# Designing a minibinder against a YbjN domain-containing protein

The target is a YbjN domain-containing protein from Bacteroidota.

Target sequence: MKRGYVLILVFSLTISAFSQLKKAKMDNEWMGEILNEICREVKGQSGYWEADYLGRKMMIITDEQNNRMRIIAPISEQKKVKSKMLLEAMEANFDQVLDAKYALYNDVVWAVFVHPLGELAEEQFKDAMSQVFVAANTFGTSYRSTNLVFGGGDK

Starting binder sequence: SAEEELLSLFRDNPEGPSHMDLWAFFKSAMGLSLEEAFDFAQKAKKAGSEEELLAVFEEAKAQ

Every structure and binding effect described here is inferred by computation, and none has been measured.

## Round 1: L34P/F38L/D39R/Q42H

On the starting binder's third helix, L34 rests on target P74 and V108, and F38 on target M59, P74 and W110. D39 grazes target K57, and Q42 grazes target K43, G44, Y48 and E50. Before I order L34P/F38L/D39R/Q42H, tell me: does it hurt binding?

Prediction: Yes, binding is expected to suffer badly, and no reliable pose emerges. Proline may distort the helix, and leucine may underfill the aromatic site, but the four replacements cannot be separated. The starting design remains the baseline.

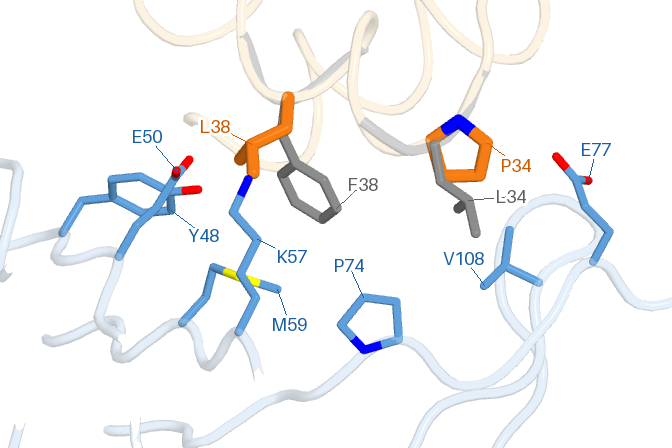
Binder replacements F38L and L34P are overlaid on the earlier pose near target M59, P74 and V108, with old side chains gray, new ones orange and target residues blue. Dashes in these pictures mark polar contacts in a single prediction; the text follows the consensus of the predictions, so the two can differ.

## Round 2: L34I

Binder L34 lies against the nonpolar target residues P74 and V108. Judge the L34I variant: does binding drop?

Prediction: No, predicted binding climbs sharply. I34 keeps these contacts and also reaches target E77. Isoleucine is as large as leucine but branches nearer the backbone, a shape that probably fits this patch better. The gain comes even though binder D39 now sits near the like-charged target E50. L34I joins the baseline.

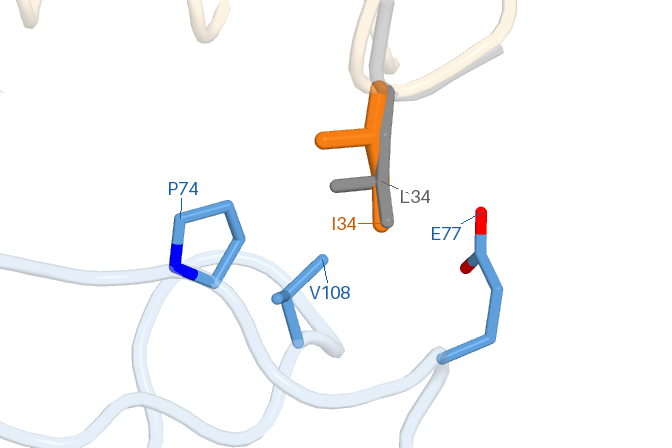
Binder L34I is shown with target P74, E77 and V108.

## Round 3: S28N

S28, on the binder's second helix, hydrogen-bonds to N106 in a target loop. Does S28N do anything to binding?

Prediction: Yes, it weakens modelled binding. N28 keeps the hydrogen bond, but binder I34 loses its contact with target E77. The longer side chain may shift the fit in this particular sequence. The baseline keeps S28.

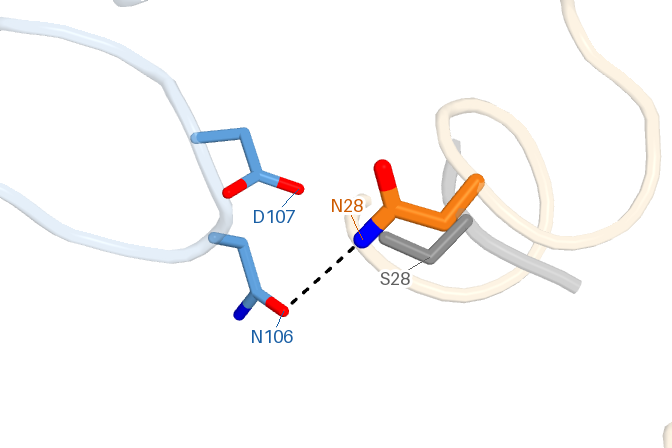
Binder S28N is shown with target N106 and D107.

## Round 4: A24K/E35D/Q42F/K46E

Binder A24 brushes target Y105 and N106, and E35 forms a salt bridge with target K57. Binder Q42 skims target K43, G44, Y48 and E50, while K46 has no lasting contact. Determine whether binding rises after A24K/E35D/Q42F/K46E.

Prediction: Yes, computed binding rises. F42 settles against target K43, G44 and Y48. Binder K24 makes only light contact, D35 gives up the salt bridge, and E46 stays clear of the target. A flat ring covering the loop around target G44 is a plausible source of the gain, though it is not tested alone. All four replacements enter the baseline.

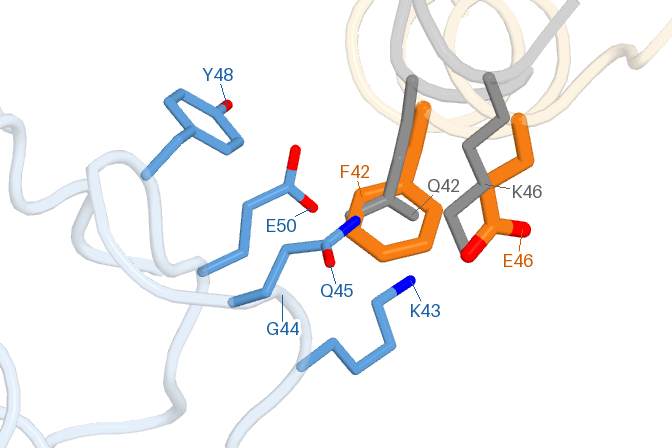
Binder Q42F and K46E are shown with target K43, G44, Y48 and E50.

## Round 5: F38V/F42T

Binder F38 sits on target M59 and W110, and F42 covers target K43, G44 and Y48. Could you let me know whether F38V/F42T is likely to hurt the interaction?

Prediction: Yes, it likely hurts a great deal. V38 touches target E50, K57 and M59 but misses W110. T42 touches target K43 and hydrogen-bonds to E50. Elsewhere, binder H19 and M20 meet target M59, and binder K45 meets target Y48. These additions apparently cannot make up for two lost aromatic rings. The baseline stands.

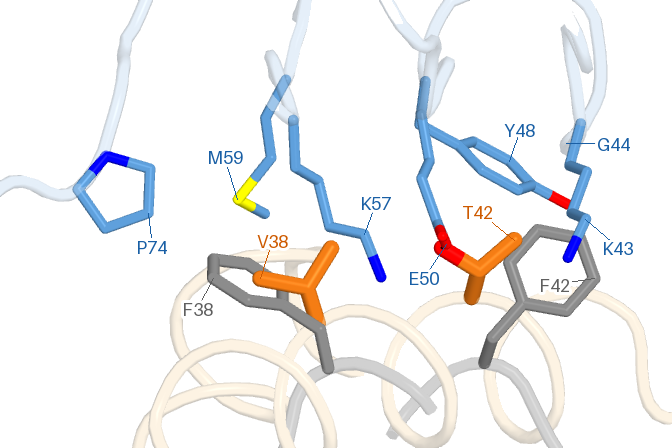
Binder F38V and F42T are shown with target K43, Y48, E50, K57 and M59.

## Round 6: I34H

Binder I34 nestles against target P74, E77 and V108. Would I34H help or hurt the interaction?

Prediction: Hurt, and severely, with no dependable pose in the model. Histidine's flat, polar ring is probably a poor match for the proline and valine surface that isoleucine fills. I34 stays.

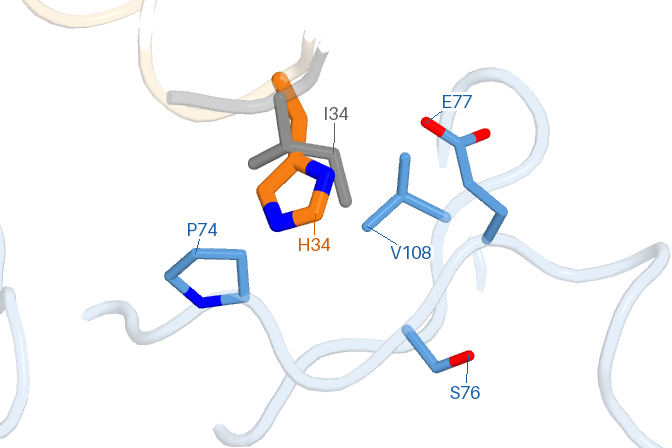
Binder I34H is shown with target P74, S76, E77 and V108.

## Round 7: S28N/M30F

Binder S28 hydrogen-bonds to target N106, while M30, on the same helix, makes no consistent target contact. Before I order S28N/M30F, tell me: does it hurt binding?

Prediction: No, it is expected to help. N28 keeps the hydrogen bond and F30 stays off the target, so their contacts do not explain the gain. S28N alone was unfavorable in round 3, which suggests an indirect effect of F30, but the baseline has also changed since then. Both replacements are carried forward.

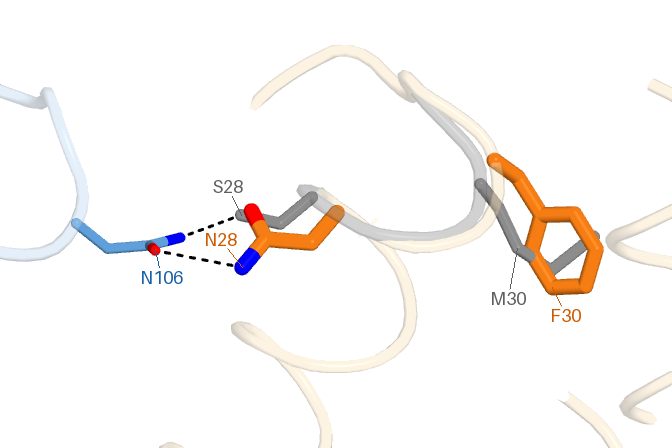
Binder S28N and M30F are shown with target N106.

## Round 8: M20I/I34V/F38W/F42W

On the binder's second helix, M20 lies against target I72, Y105 and W110. Binder I34 meets target P74, E77 and V108, F38 meets target M59 and W110, and F42 meets target K43 and G44. Judge M20I/I34V/F38W/F42W: does binding drop?

Prediction: Yes, predicted binding drops steeply. I20 touches target I61 and Y105, and V34 loses target E77. W38 hydrogen-bonds to target Y48 and E50 and also lies on M59 and I72, while W42 adds target Y48. Neither I20 nor W38 touches target W110, a loss that may outweigh the new bonds. The baseline is unchanged.

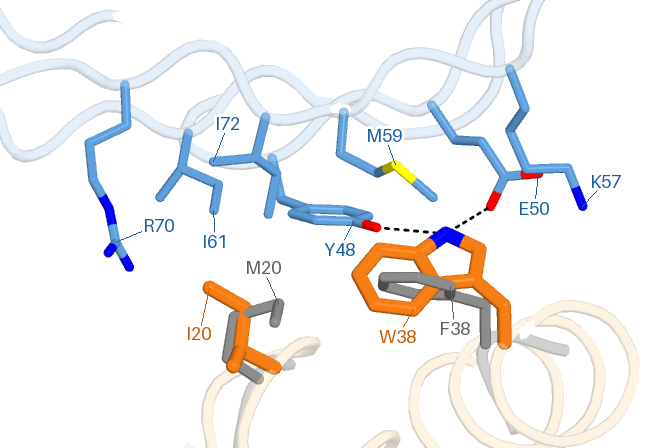
Binder F38W and M20I are shown with target Y48, E50, M59, I61 and I72.

## Round 9: M20I/K24R/F38L/F42V

Binder M20 and F38 both touch target W110, K24 now leans on target N106, and F42 covers target K43 and G44. Does M20I/K24R/F38L/F42V do anything to binding?

Prediction: Yes, it greatly weakens modelled binding. R24 keeps target N106 and gains a hydrogen bond to Y105. However, I20 touches target I61, I72 and Y105 without W110, L38 keeps only target M59, and V42 merely skims target Y48 and E50. Thinner nonpolar packing is the likely cost. None of these replacements is kept.

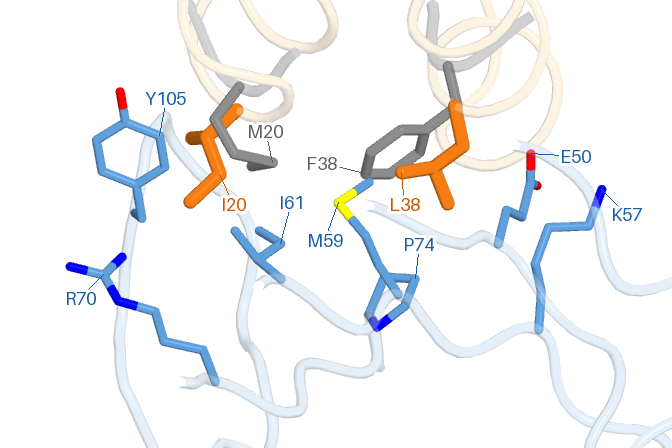
Binder M20I and F38L are shown with target M59, I61, P74 and Y105.

## Round 10: D35E

Binder D35 makes only glancing contact with target K57. Determine whether binding rises after D35E.

Prediction: No, computed binding stays about flat. E35 also only brushes target K57, so the starting design's salt bridge does not return. Either acid seems acceptable here, and the baseline keeps D35.

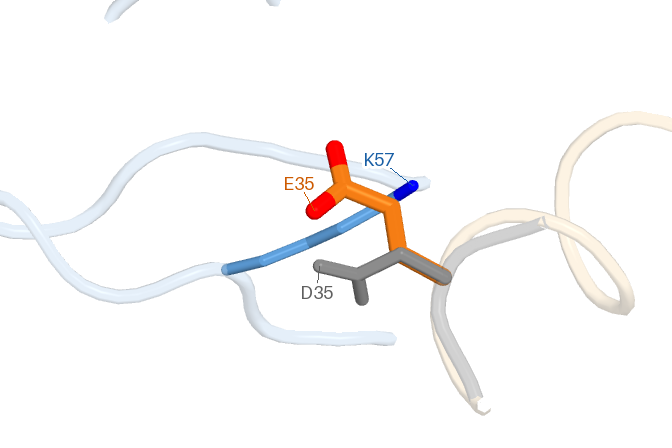
Binder D35E is shown with target K57.

## Round 11: H19I/W23A

On the binder's second helix, H19 rests on target Y48, and W23 spans target Y105, N106, V108 and W110. Could you tell me whether H19I/W23A is likely to hurt the interaction?

Prediction: Yes, it likely does serious harm, and the model finds no convincing pose. Alanine cannot cover the broad, partly aromatic surface under tryptophan. That may be the main cause, although H19I could contribute. The baseline retains H19 and W23.

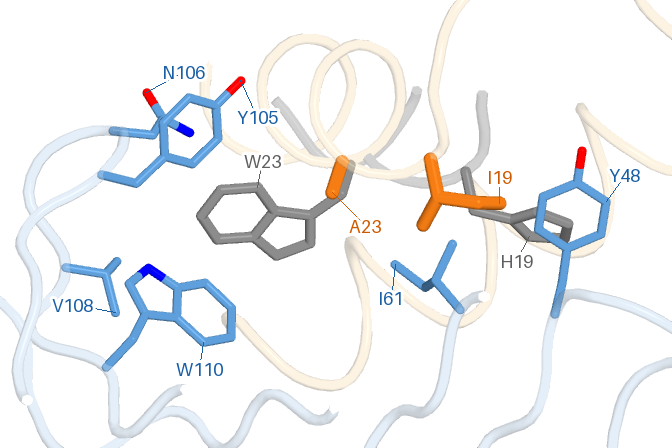
Binder W23A and H19I are shown with target Y48, Y105, N106, V108 and W110.

## Round 12: N28Q

Binder N28 forms a hydrogen bond with target N106. Would N28Q help or hurt the interaction?

Prediction: Hurt, according to the model. Q28 preserves the bond and even adds packing against target N106, so the contacts offer no explanation. A longer, more flexible side chain may cost more to hold in place. N28 stays.

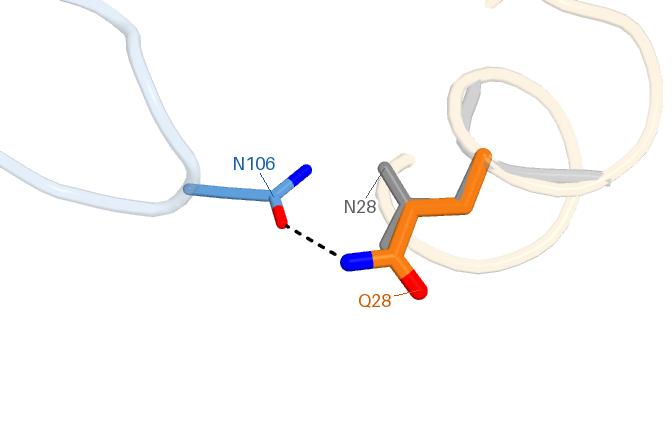
Binder N28Q is shown with target N106.

## Round 13: K27I

K27, on the binder's second helix, forms a salt bridge with target E77. Before I order K27I, tell me: does it hurt binding?

Prediction: Yes, binding is expected to suffer. I27 only grazes target N106. An uncharged side chain cannot pair with the target's glutamate, which probably accounts for the decline. The baseline keeps K27.

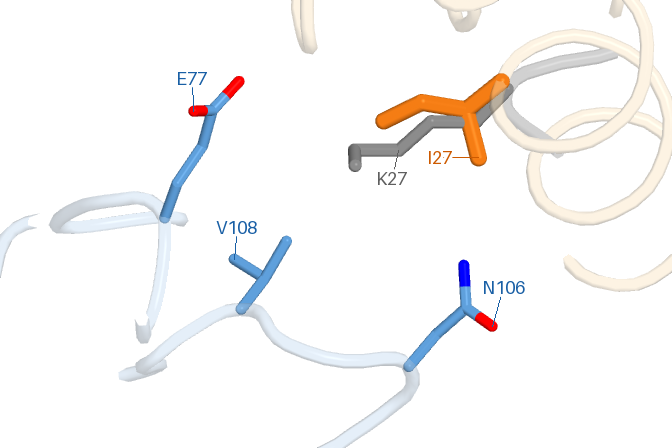
Binder K27I is shown with target E77, N106 and V108.

## Round 14: K27Y/N28E/D35M/F38L

Binder K27 pairs with target E77, N28 bonds to target N106, D35 brushes target K57, and F38 lies on target M59 and W110. Judge K27Y/N28E/D35M/F38L: does binding drop?

Prediction: Yes, predicted binding falls heavily, leaving no trustworthy pose. Removing the lysine's charge and the phenylalanine's ring together may undermine both helices' contacts, but no single replacement can be blamed. The baseline stands.

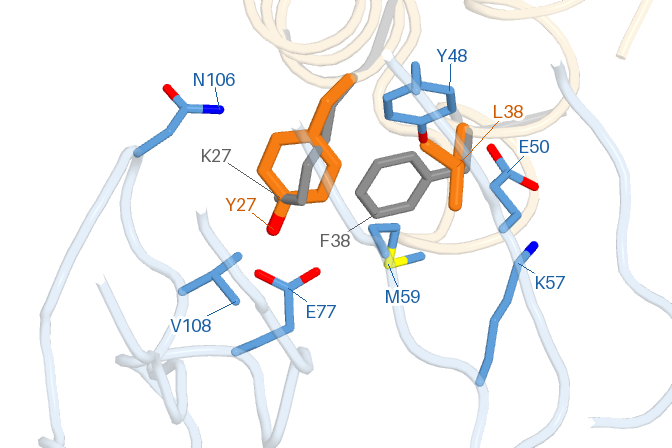
Binder F38L and K27Y are overlaid on the earlier pose near target M59, E77 and N106.

## Round 15: K27A

Binder K27 sets its positive charge against target E77. Does K27A do anything to binding?

Prediction: Yes, it weakens modelled binding. A27 loses the salt bridge and only skims target N106. Small alanine and bulkier isoleucine both fall short, which points to the missing charge as the cause. K27 stays.

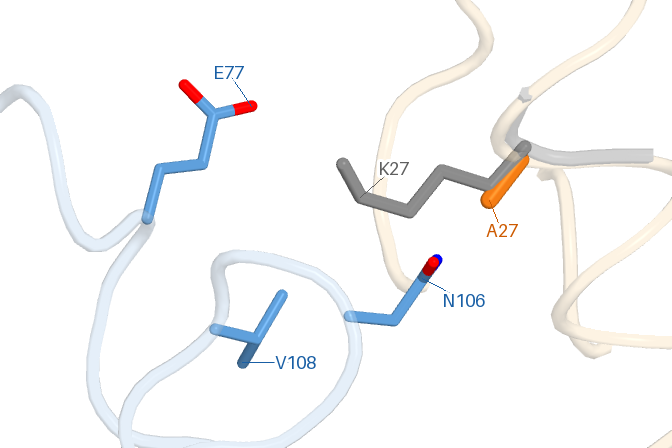
Binder K27A is shown with target E77, N106 and V108.

## Round 16: F38Y/F42Y

Binder F38 contacts target M59 and W110, while F42 contacts target K43 and G44. Determine whether binding rises after F38Y/F42Y.

Prediction: No, computed binding falls a long way. Y38 keeps its partners and adds target K57 and P74, while Y42 holds only target G44. Neither new hydroxyl finds a hydrogen bond to the target, so the cost of burying one may contribute, though the contacts alone hardly explain so large a fall. The baseline keeps both phenylalanines.

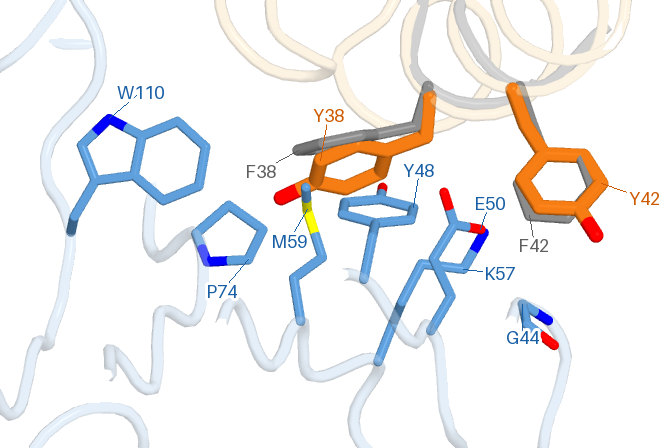
Binder F38Y and F42Y are shown with target G44, K57, M59, P74 and W110.

## Round 17: H19L/I34H/F38K/F42V

Binder H19 rests on target Y48, I34 on target P74, E77 and V108, F38 on target M59 and W110, and F42 on target K43 and G44. Could you let me know whether H19L/I34H/F38K/F42V is likely to hurt the interaction?

Prediction: Yes, it likely hurts severely, and no credible pose is found. I34H was very damaging by itself in round 6, and K38 would bring a charge to a nonpolar site near the like-charged target K57. The baseline is unchanged.

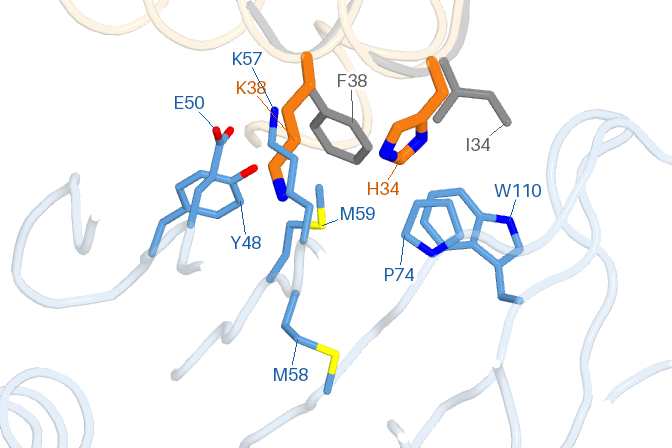
Binder I34H and F38K are overlaid on the earlier pose near target K57, M59, P74 and W110.

## What does this target want from a binder?

The best design is the round 7 baseline, carrying A24K/S28N/M30F/L34I/E35D/Q42F/K46E. It has a confidently modelled interface and is predicted to bind far better than the starting design.

Final binder sequence: SAEEELLSLFRDNPEGPSHMDLWKFFKNAFGLSIDEAFDFAFKAKEAGSEEELLAVFEEAKAQ

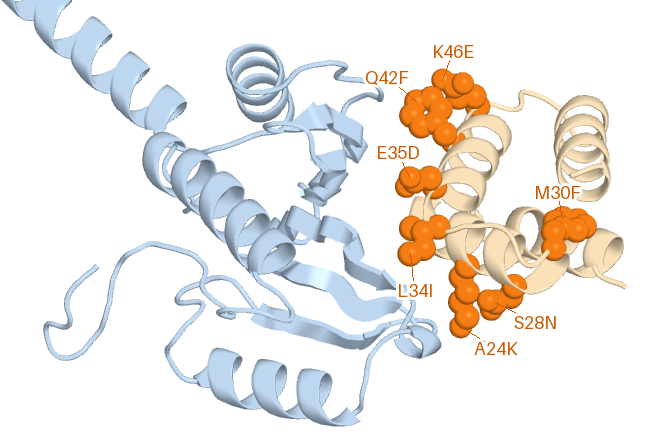
The whole final complex shows the target in pale blue and the binder in pale orange, with side chains that differ from the start as orange spheres.

The predictions favor close nonpolar packing on the target's strands, supplied by the binder's second and third helices. The clearest preference is for isoleucine at binder position 34, against target P74, E77 and V108. Binder M20, W23 and F38 surround target W110, H19 rests on target Y48, and F42 covers the target loop at K43 and G44. Those five positions are only changed alongside others, so their individual importance is less certain.

Among polar contacts, the predictions favor a positive charge at binder position 27, facing target E77. Binder N28 hydrogen-bonds to target N106, with K24 alongside, but asparagine is favored only in the later sequence containing F30. Either acid serves at binder position 35. Binder D39 pairs with target K57 despite lying near target E50.

The predictions argue against histidine at binder position 34, uncharged residues at 27 and glutamine at 28. They also disfavor every tested combination that removes W23 or replaces F38, even with another aromatic residue. Extra hydrogen bonds do not appear to compensate when the nonpolar packing around target W110 is lost.